The target in these notes was an RNA polymerase sigma-70 region 2 domain-containing protein from Paenibacillus, possibly one domain of a longer chain. Sigma factors of this family guide bacterial RNA polymerase to promoters.

The target sequence was: MDTDELIELVRLHGKSIYGFCYKLTGNKEDTDDLYQETFLKAVKLRPKMDASRNPKAFLISIAIRLHDRRAFGRSAVSGCV

The binder was a nanobody, a single antibody domain that reaches its partner mostly through three loops, CDR1, CDR2 and CDR3. Its starting sequence was: QVQLQESGGGLVQPGGSLRLSCAASGRTSDFYSEGWFRQAPGKGREFVASISWLLGLTDYTDSVKGRFTISRDNAKNTMYLQMNNLKPEDTATYYCARLDKIMIRRDPSDYDHWGQGTQVTVSS

The predicted pose of the binder on its target:
């Protein structure tokens, strides 16, 4: 993946996505984790995000889906330990 | 492989300041994050601070918040740790480390590359 693309996405959307992640989680540690996973997932889904032609909304939908998977009972991250 | 070299350690009085540098060299992916860890004699390496320049995130252990600042100069491929209001309990060997992933992490076992360490001693 091209780092220039990631840098550009973070420059364009990072502040608003971070704020959105904070509203979902309520604390810095959980926000940082959700923020990181959101952008990593967006990089993997870049063709679908470009096809949507609305990258901010696409990023927000990723954050919501990732957060919802963890909405009930937070436990040790990944059962693969 | 990337090579990391710390500098800027030394002896300082309580309340003093030091700035550590971590110069990186080598030819690997730009997908990384970096951190500072410290180790006092007889103890394991403990997390101090981390930064992801691609994600624009920083993190600090509670005992250094408000006193230490991590930063990066991408043009010089150098990471810094500004340490203010130093206390005797900050005495340790400080290590910089790089994780070959863009996510920041606190666990030293997650990090892939390590510097040799620089000594910071805070005493009267």
């Amino acid at each position: 993946m091209d780092t220039d693309e990631l840098i550009e996405l973070v420059r364009l959307h990072g502040k608003s996505i971070y704020g959105f992640c904070y509203k979902l989680t309520g604390n810095k540690e959980d926000t940082d984790d959700l923020y990181q996973e959101t952008f990593l997932k967006a990089v993997k889904l870049r063709p679908k995000m470009d096809a949507s032609r609305n990258p901010k909304a696409f990023l927000i939908s990723i954050a919501i889906r990732l957060h919802d998977r963890r909405a009930f009972g937070r436990s040790a991250v990944s059962g693969c330990v | 492989q990337v090579q990391l070299q710390e500098s800027g350690g030394g002896l300082v009085q309580p309340g003093g300041s030091l700035r550590l540098s971590c110069a990186a060299s080598g030819r690997t992916s730009d997908f990384y994050s970096e951190g500072w860890f410290r180790q006092a004699p007889g103890k394991g390496r403990e997390f101090v601070a981390s930064i992801s320049w691609l994600l624009g995130l920083t993190d600090y252990t509670d005992s250094v918040k408000g006193r230490f600042t991590i930063s990066r100069d991408n043009a010089k491929n150098t990471m810094y740790l500004q340490m203010n209001n130093l206390k005797p309990e900050d005495t340790a060997t400080y290590y910089c480390a790089r994780l070959d992933k863009i996510m920041i992490r606190r666990d030293p076992s997650d990090y892939d590359h390590w510097g040799q360490g620089t000594q910071v001693t805070v005493s009267s």

Residues are numbered straight along each chain, not by an antibody scheme. All the structures and all the outcomes below were computed; nothing was measured in a laboratory.

The starting design sat across a helical face of the target. From CDR1, binder residues D30 and F31 touched target T3, and F31 also met target M1. CDR2 supplied much of the contact: W53 lay against target I7, L54 against target T3, L6 and I7, L55 against target Y35, Q36 and F39, and L57 against target Y18, D32, Y35 and Q36. The backbone of L55 also hydrogen-bonded to target Y35. Binder D59 sat near target D32, two negative charges close together. From CDR3, I102 touched target L40, M103 touched target Q36, and the backbone of I104 hydrogen-bonded to target Q36. Each round below changed one or two binder residues in the working design, the best version so far. Try to guess each outcome before reading on.

The first round made one mutation, M103->D, in CDR3. The old methionine rested its long, flexible, nonpolar side chain against target Q36. Re: M103->D on this binder, the prediction was that it binds the target more loosely, so the working design stayed as it was. The model gave no trustworthy placement for D103, so its new contacts can't be described. A likely reason is that aspartate swapped a sizeable nonpolar surface for a short, charged one.

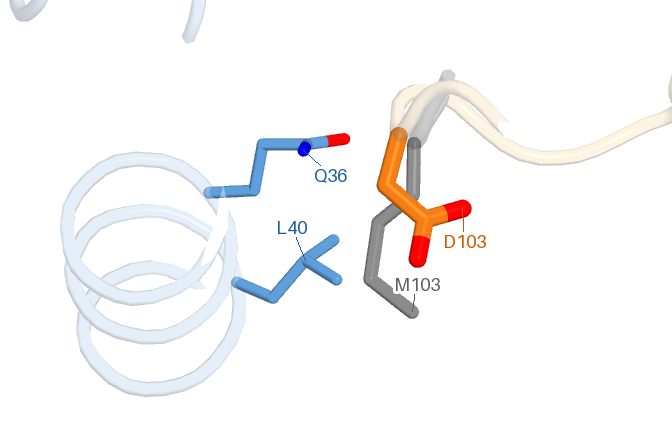
Close-up of M103->D, laid onto the earlier design's pose, with the old side chain in gray, the new one in orange and target residues Q36 and L40 in blue. Only one of the repeated predictions is pictured each time, with dashes for its possible hydrogen bonds; some don't hold up in repeat predictions, and the text doesn't count them.

The second round paired D30->L in CDR1 with L54->K in CDR2. D30 had touched target T3, while L54 had covered target T3, L6 and I7. Carrying D30->L and L54->K, the binder was predicted to attach to the target less firmly, and the pair was dropped. Neither new residue could be placed with confidence. Lysine probably fitted poorly because it put a positive charge beside the nonpolar side chains of target L6 and I7, but the pair was never split, so the share of each mutation is unknown.

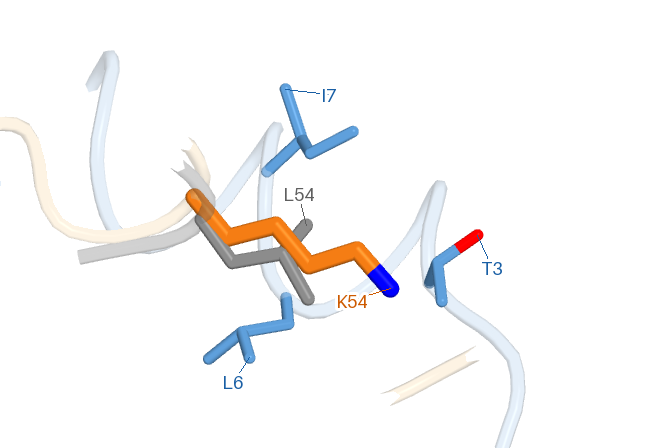
Close-up of L54->K, laid onto the earlier design's pose, with target residues T3, L6 and I7.

Round three joined Y32->L in CDR1 to M103->L in CDR3. Y32 had no lasting contact with the target; M103 still lay against target Q36. Quick pass on Y32->L with M103->L: the pair was predicted to hurt binding, and the working design was kept. The interface again couldn't be modelled reliably at these positions. Leucine is nonpolar like methionine, so loss of greasy character at 103 doesn't explain the result, and the contacts don't show which mutation was responsible.

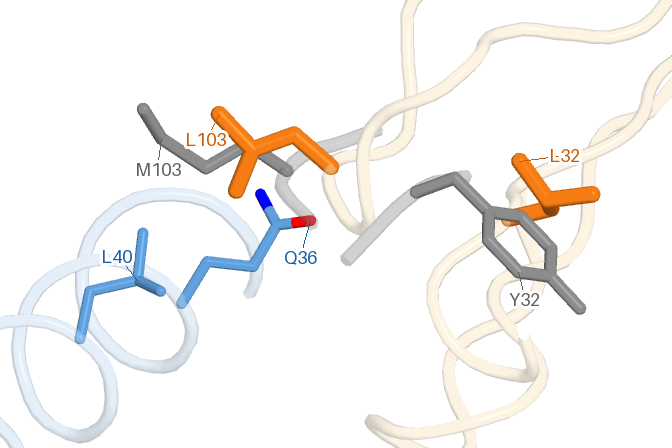
Close-up of M103->L and Y32->L, with target residues Q36 and L40.

Round four combined L54->I in CDR2 with D110->E in CDR3. L54 covered target T3, L6 and I7, whereas D110 had no lasting contact with the target. Re: L54->I and D110->E on this binder, the prediction was that it binds the target much more tightly, and both mutations were carried forward. The new I54 touched the same three target residues as the leucine had, and E110 stayed clear of the target. The contact pattern therefore doesn't account for so large a gain, and this round alone couldn't say which mutation mattered.

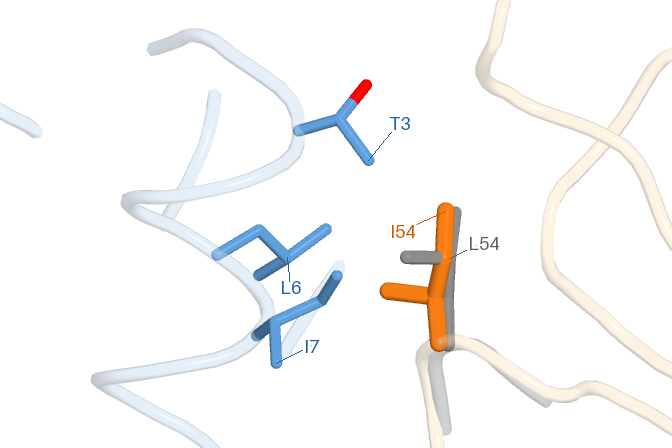
Close-up of L54->I, with target residues T3, L6 and I7.

Round five tested L55->D in CDR2. L55 did two jobs: its side chain lay against target Y35, Q36 and F39, and its backbone hydrogen-bonded to target Y35. Carrying L55->D, the binder was predicted to attach to the target far less firmly, and the mutation was not kept. No reliable pose came back for D55. The plausible cause is a negative charge placed where a nonpolar side chain had met the aromatic rings of target Y35 and F39.

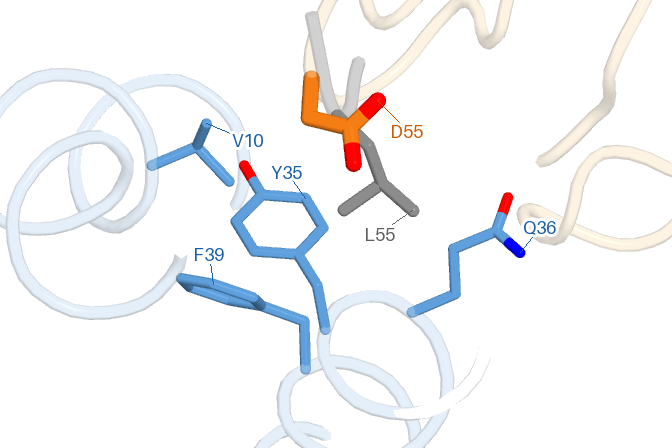
Close-up of L55->D, laid onto the earlier design's pose, with target residues V10, Y35, Q36 and F39.

Round six changed two neighbors in CDR2, I54->H and L55->K. I54 covered target T3, L6 and I7; L55 covered target Y35, Q36 and F39 and kept its backbone hydrogen bond to Y35. Quick pass on I54->H with L55->K: the pair was predicted to hurt binding badly, and the working design was unchanged. Neither side chain could be located with confidence. Both replacements are more polar than what they replaced, which probably suited this greasy stretch poorly, though the two effects can't be separated.

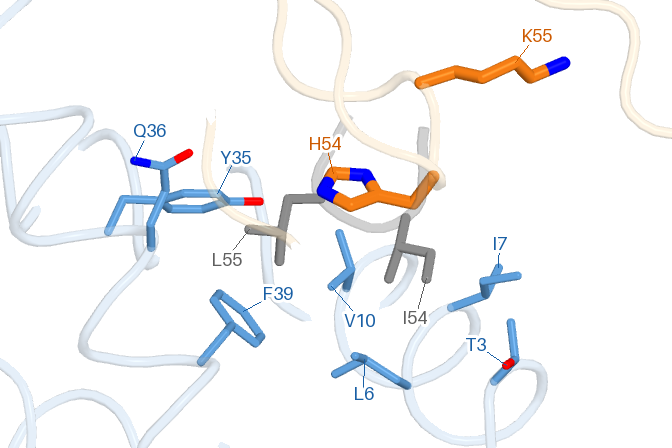
Close-up of I54->H and L55->K, laid onto the earlier design's pose, with target residues T3, L6, I7, V10, Y35, Q36 and F39.

Round seven made the single mutation I54->L, returning the starting residue to a position that touched target T3, L6 and I7. Re: I54->L on this binder, the prediction was that it binds the target more loosely, and I54 stayed. Leucine kept all three of those contacts, but the neighboring binder residue W53 lost its contact with target T3. Isoleucine and leucine match in size and polarity, so the difference presumably lay in their shape. This round isolated the preference for isoleucine at 54, although D110->E may still have contributed to the earlier gain.

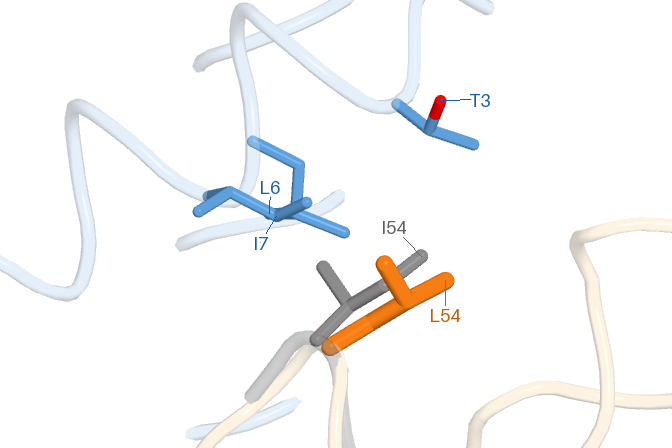
Close-up of I54->L, with target residues T3, L6 and I7.

Round eight tested I102->F in CDR3. I102 had touched only target L40. Carrying I102->F, the binder was predicted to attach to the target more firmly, and F102 joined the working design. The phenylalanine reached target L6, F39 and V43 as well as L40. There were costs: I54 lost target T3, and D59 lost a salt bridge with target K28. The likely reason for the net gain is that a larger aromatic ring covered more of this nonpolar patch.

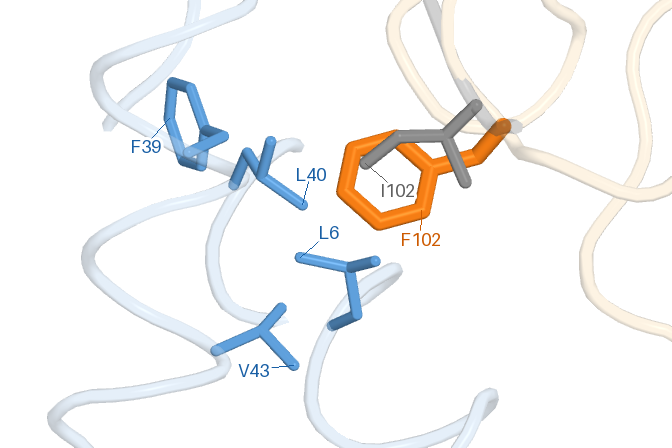
Close-up of I102->F, with target residues L6, F39, L40 and V43.

Round nine tried F102->L at the same place, where the ring now touched target L6, F39, L40 and V43. Quick pass on F102->L: it was predicted to hurt binding, and F102 was retained. L102 still met target L6 and L40 but lost F39 and V43. Elsewhere, I54 regained target T3 while L55 lost contact with target Y35. Leucine is nonpolar but smaller, so it probably left part of the patch uncovered.

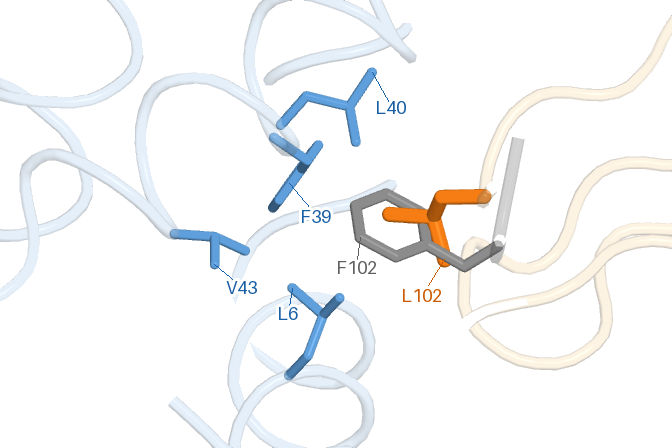
Close-up of F102->L, with target residues L6, F39, L40 and V43.

Round ten paired L57->I in CDR2 with F102->I in CDR3. L57 touched target Y18, D32, Y35 and Q36, and F102 touched target L6, F39, L40 and V43. Re: L57->I and F102->I on this binder, the prediction was that it binds the target more loosely, so neither was adopted. I57 kept every contact of the old leucine, while I102 was back to target L40 alone. The lost ring is a reasonable explanation, since round eight had tested that exchange by itself; the effect of L57->I remained open.

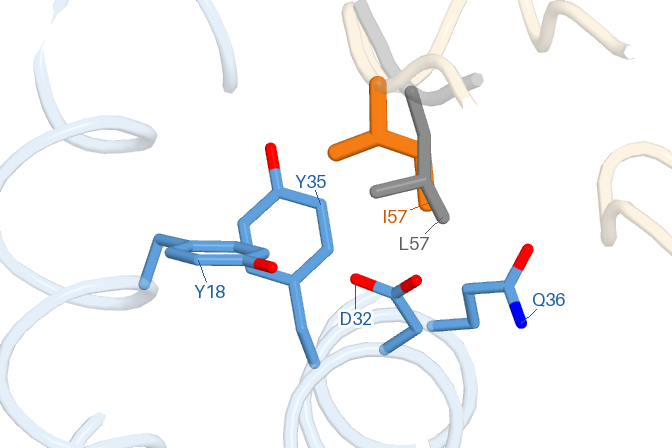
Close-up of L57->I, with target residues Y18, D32, Y35 and Q36.

Round eleven joined F102->L to I104->L, both in CDR3. F102 had its four nonpolar target neighbors, and I104 gave a backbone hydrogen bond to target Q36. Carrying F102->L and I104->L, the binder was predicted to attach to the target far less firmly, and the working design stood. L102 touched only target L40, the hydrogen bond from residue 104 survived, and binder F31 lost target D2. F102->L alone had been less damaging, so I104->L may have added harm, but the contacts don't show how.

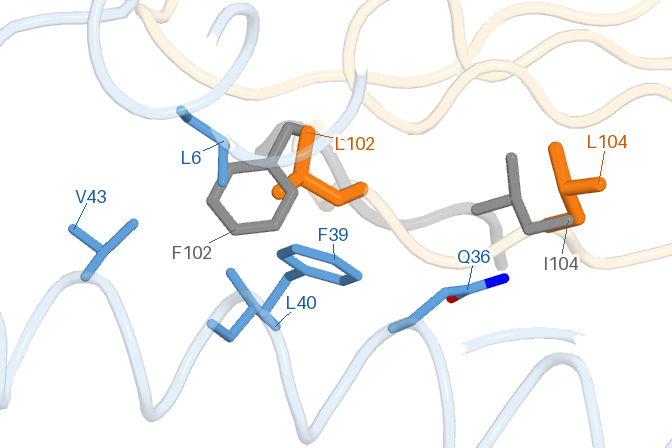
Close-up of F102->L and I104->L, with target residues L6, Q36, F39, L40 and V43.

Round twelve changed F31->L in CDR1 and L57->G in CDR2. F31 by now touched target D2, T3 and L6, and L57 touched target Y18, D32, Y35 and Q36. Quick pass on F31->L with L57->G: the pair was predicted to hurt binding severely, and it was left out. No dependable pose was available for either new residue. Glycine has no side chain to fill the space leucine had occupied, which may explain much of the loss, but the pair was not separated.

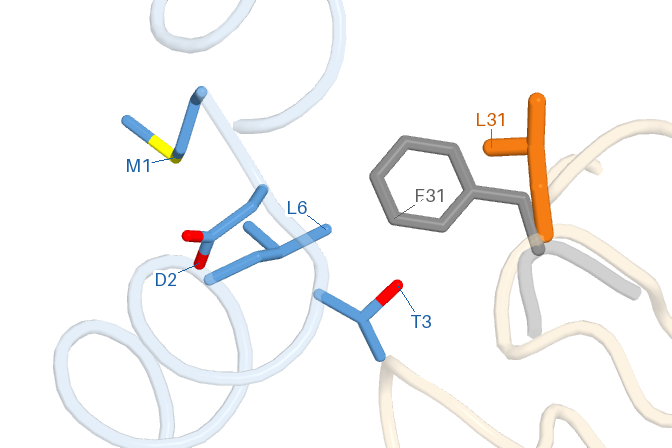
Close-up of F31->L, laid onto the earlier design's pose, with target residues M1, D2, T3 and L6.

Round thirteen combined F31->Y in CDR1 with L55->F in CDR2. F31 touched target D2, T3 and L6; L55 touched target Y35, Q36 and F39, with its backbone hydrogen bond to Y35. Re: F31->Y and L55->F on this binder, the prediction was that it binds the target far more loosely, and the working design was kept. F55 held all of leucine's contacts and added target L6, V10 and L40. Y31, however, touched only target M1, and F102 lost target V43. The extra contacts at 55 make this result hard to explain, a useful warning against judging a mutation by how much it touches.

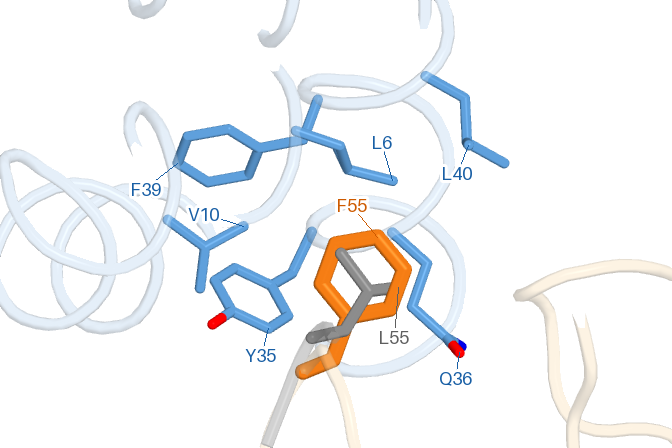
Close-up of L55->F, with target residues L6, V10, Y35, Q36, F39 and L40.

Round fourteen put T58->N in CDR2 together with F102->Y in CDR3. The backbone of T58 hydrogen-bonded to target K28, and F102 covered target L6, F39, L40 and V43. Carrying T58->N and F102->Y, the binder was predicted to attach to the target far less firmly, and both were set aside. N58 kept its backbone hydrogen bond. Y102 gained a hydrogen bond to target T3 and touched M1, T3, L6 and L40, but lost F39 and V43, while F31 lost D2, T3 and L6. I54 gained target T3, and L55 gained L6. Tyrosine's polar hydroxyl possibly suited this nonpolar patch less well than a plain ring.

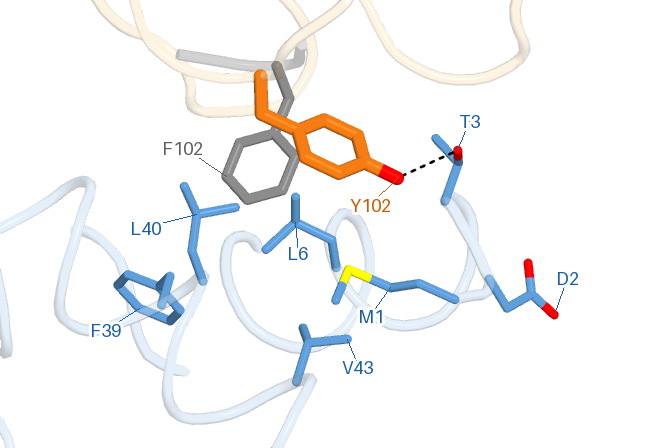
Close-up of F102->Y, with target residues M1, D2, T3, L6, F39, L40 and V43.

Round fifteen paired I54->Y in CDR2 with F102->Y. In the working design I54 touched target L6 and I7, and F102 sat in its usual patch. Quick pass on I54->Y with F102->Y: the pair was predicted to hurt binding severely, and the working design didn't change. Y54 touched target T3 and I7 but gave up L6. Y102 repeated its previous contacts, including the hydrogen bond to T3; F31 again lost D2, T3 and L6, and L55 gained L6. The recurring changes around Y102 point to it as a possible cause, though it was never tested alone.

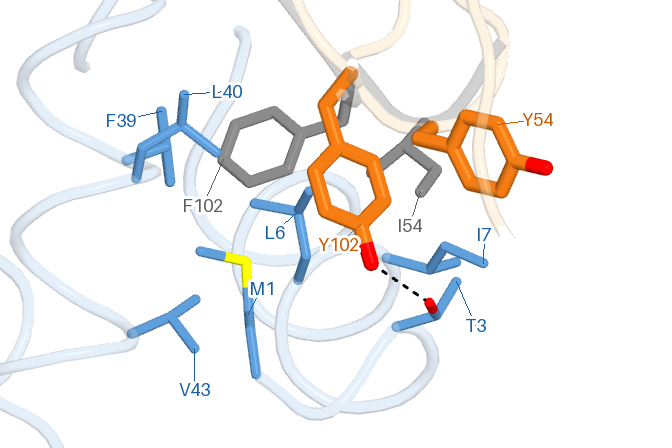
Close-up of F102->Y and I54->Y, with target residues M1, T3, L6, I7, F39, L40 and V43.

Round sixteen changed F31->I in CDR1 and M103->I in CDR3. F31 touched target D2, T3 and L6, and M103 touched target Q36 and L40. Re: F31->I and M103->I on this binder, the prediction was that it binds the target more tightly, and both entered the working design. I31 touched only target T3, I103 only Q36, and I54 lost I7. In return, binder R105 formed a salt bridge with target E37. That pairing of opposite charges may have outweighed the lost contact, but the two mutations were not separated.

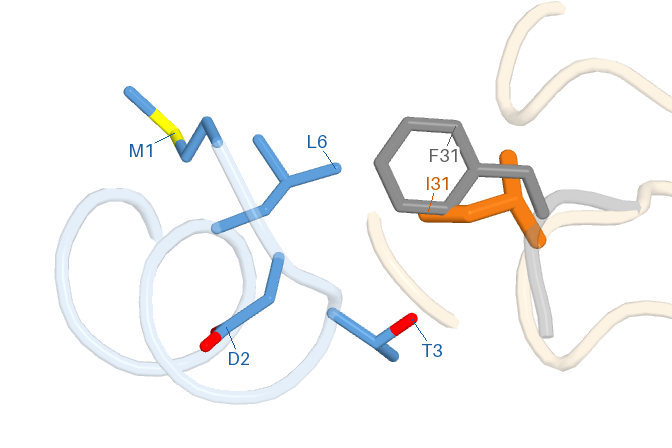
Close-up of F31->I, with target residues M1, D2, T3 and L6.

Round seventeen tested L57->Y in CDR2, where leucine touched target Y18, D32, Y35 and Q36. Carrying L57->Y, the binder was predicted to attach to the target far less firmly, so L57 remained. The whole pose shifted, and Y57 had no lasting contact with the target. D30 lost target T3, and L55 lost both its backbone hydrogen bond to Y35 and its contact with Q36. I54 regained I7, F102 gained Q36, and R105 formed a salt bridge with target D33. Tyrosine was probably too bulky for the space leucine had filled.

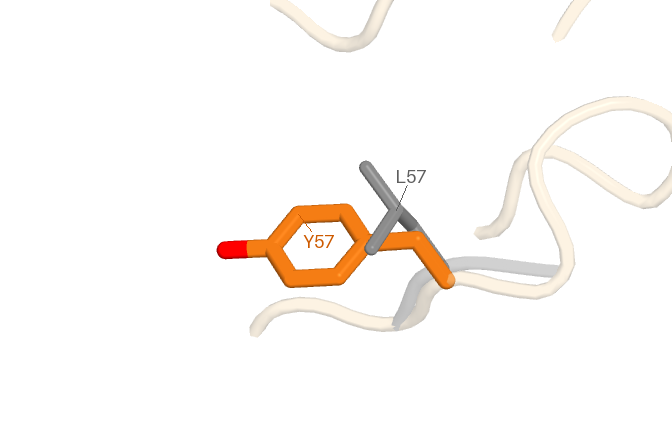
Close-up of L57->Y, with the old binder laid onto the new pose and no target residue close enough to be drawn.

Round eighteen paired I31->L in CDR1 with L57->V in CDR2. I31 touched target T3, and L57 kept its four target neighbors. Quick pass on I31->L with L57->V: the pair was predicted to hurt binding, and neither mutation was taken up. L31 still touched target T3, but V57 lost Y18, and W53 lost I7. I54 gained I7, and L55 gained V10. Valine is smaller than leucine, so it may have filled the site less completely, though the contribution of I31->L can't be ruled out.

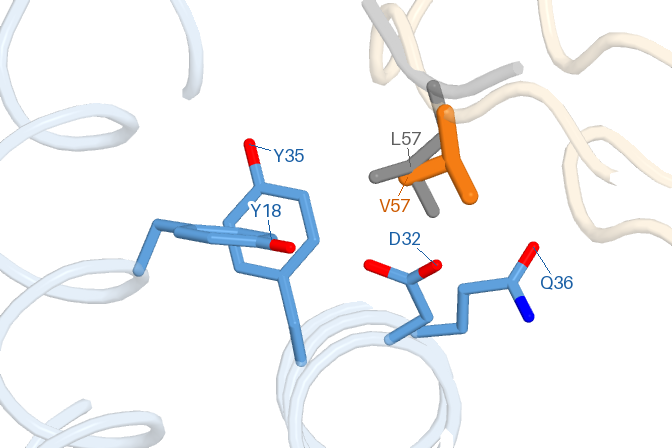
Close-up of L57->V, with target residues Y18, D32, Y35 and Q36.

The best design overall was therefore the one from round sixteen, carrying F31->I, L54->I, I102->F, M103->I and D110->E. It was predicted to bind far better than the start, with a confidently modelled interface. Its sequence was: QVQLQESGGGLVQPGGSLRLSCAASGRTSDIYSEGWFRQAPGKGREFVASISWILGLTDYTDSVKGRFTISRDNAKNTMYLQMNNLKPEDTATYYCARLDKFIIRRDPSEYDHWGQGTQVTVSS

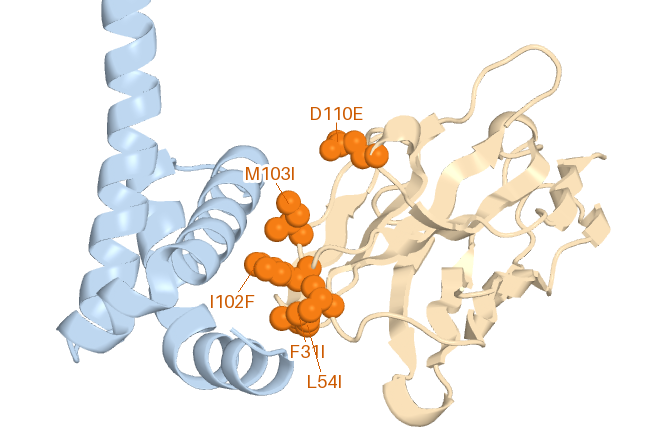
The whole complex, with the target in pale blue, the binder in pale orange and the side chains that differ from the start shown as orange spheres.

What did this target want from a binder? The predictions favored a mostly nonpolar surface whose side chains were matched closely in size and shape. Position 102 gave the clearest lesson: phenylalanine, set against target L6, F39, L40 and V43, was favored over isoleucine and leucine in single tests, and both pairs containing tyrosine did far worse. Position 57 favored leucine against target Y18, D32, Y35 and Q36. Tyrosine alone was far worse there, and glycine, isoleucine and valine appeared only in pairs that lost.

Position 55 also favored leucine, beside target Y35, Q36 and F39. Aspartate alone was strongly disfavored, and lysine and phenylalanine fell in losing pairs. At 54, isoleucine was favored over leucine in a single test against target L6 and its neighbors, while lysine, histidine and tyrosine all appeared in losing pairs. The predictions advise against a charge at 54 or 55.

Lessons at the edges are less certain. Isoleucine at 31 and 103 came in together, so neither can claim the gain, though aspartate alone at 103 was unfavorable. The backbone hydrogen bonds from L55 to target Y35, T58 to K28 and I104 to Q36 are worth preserving, as is the salt bridge from R105 to target E37. Above all, more contact did not reliably mean a better prediction: F55 touched more of the target, yet its pair fared far worse.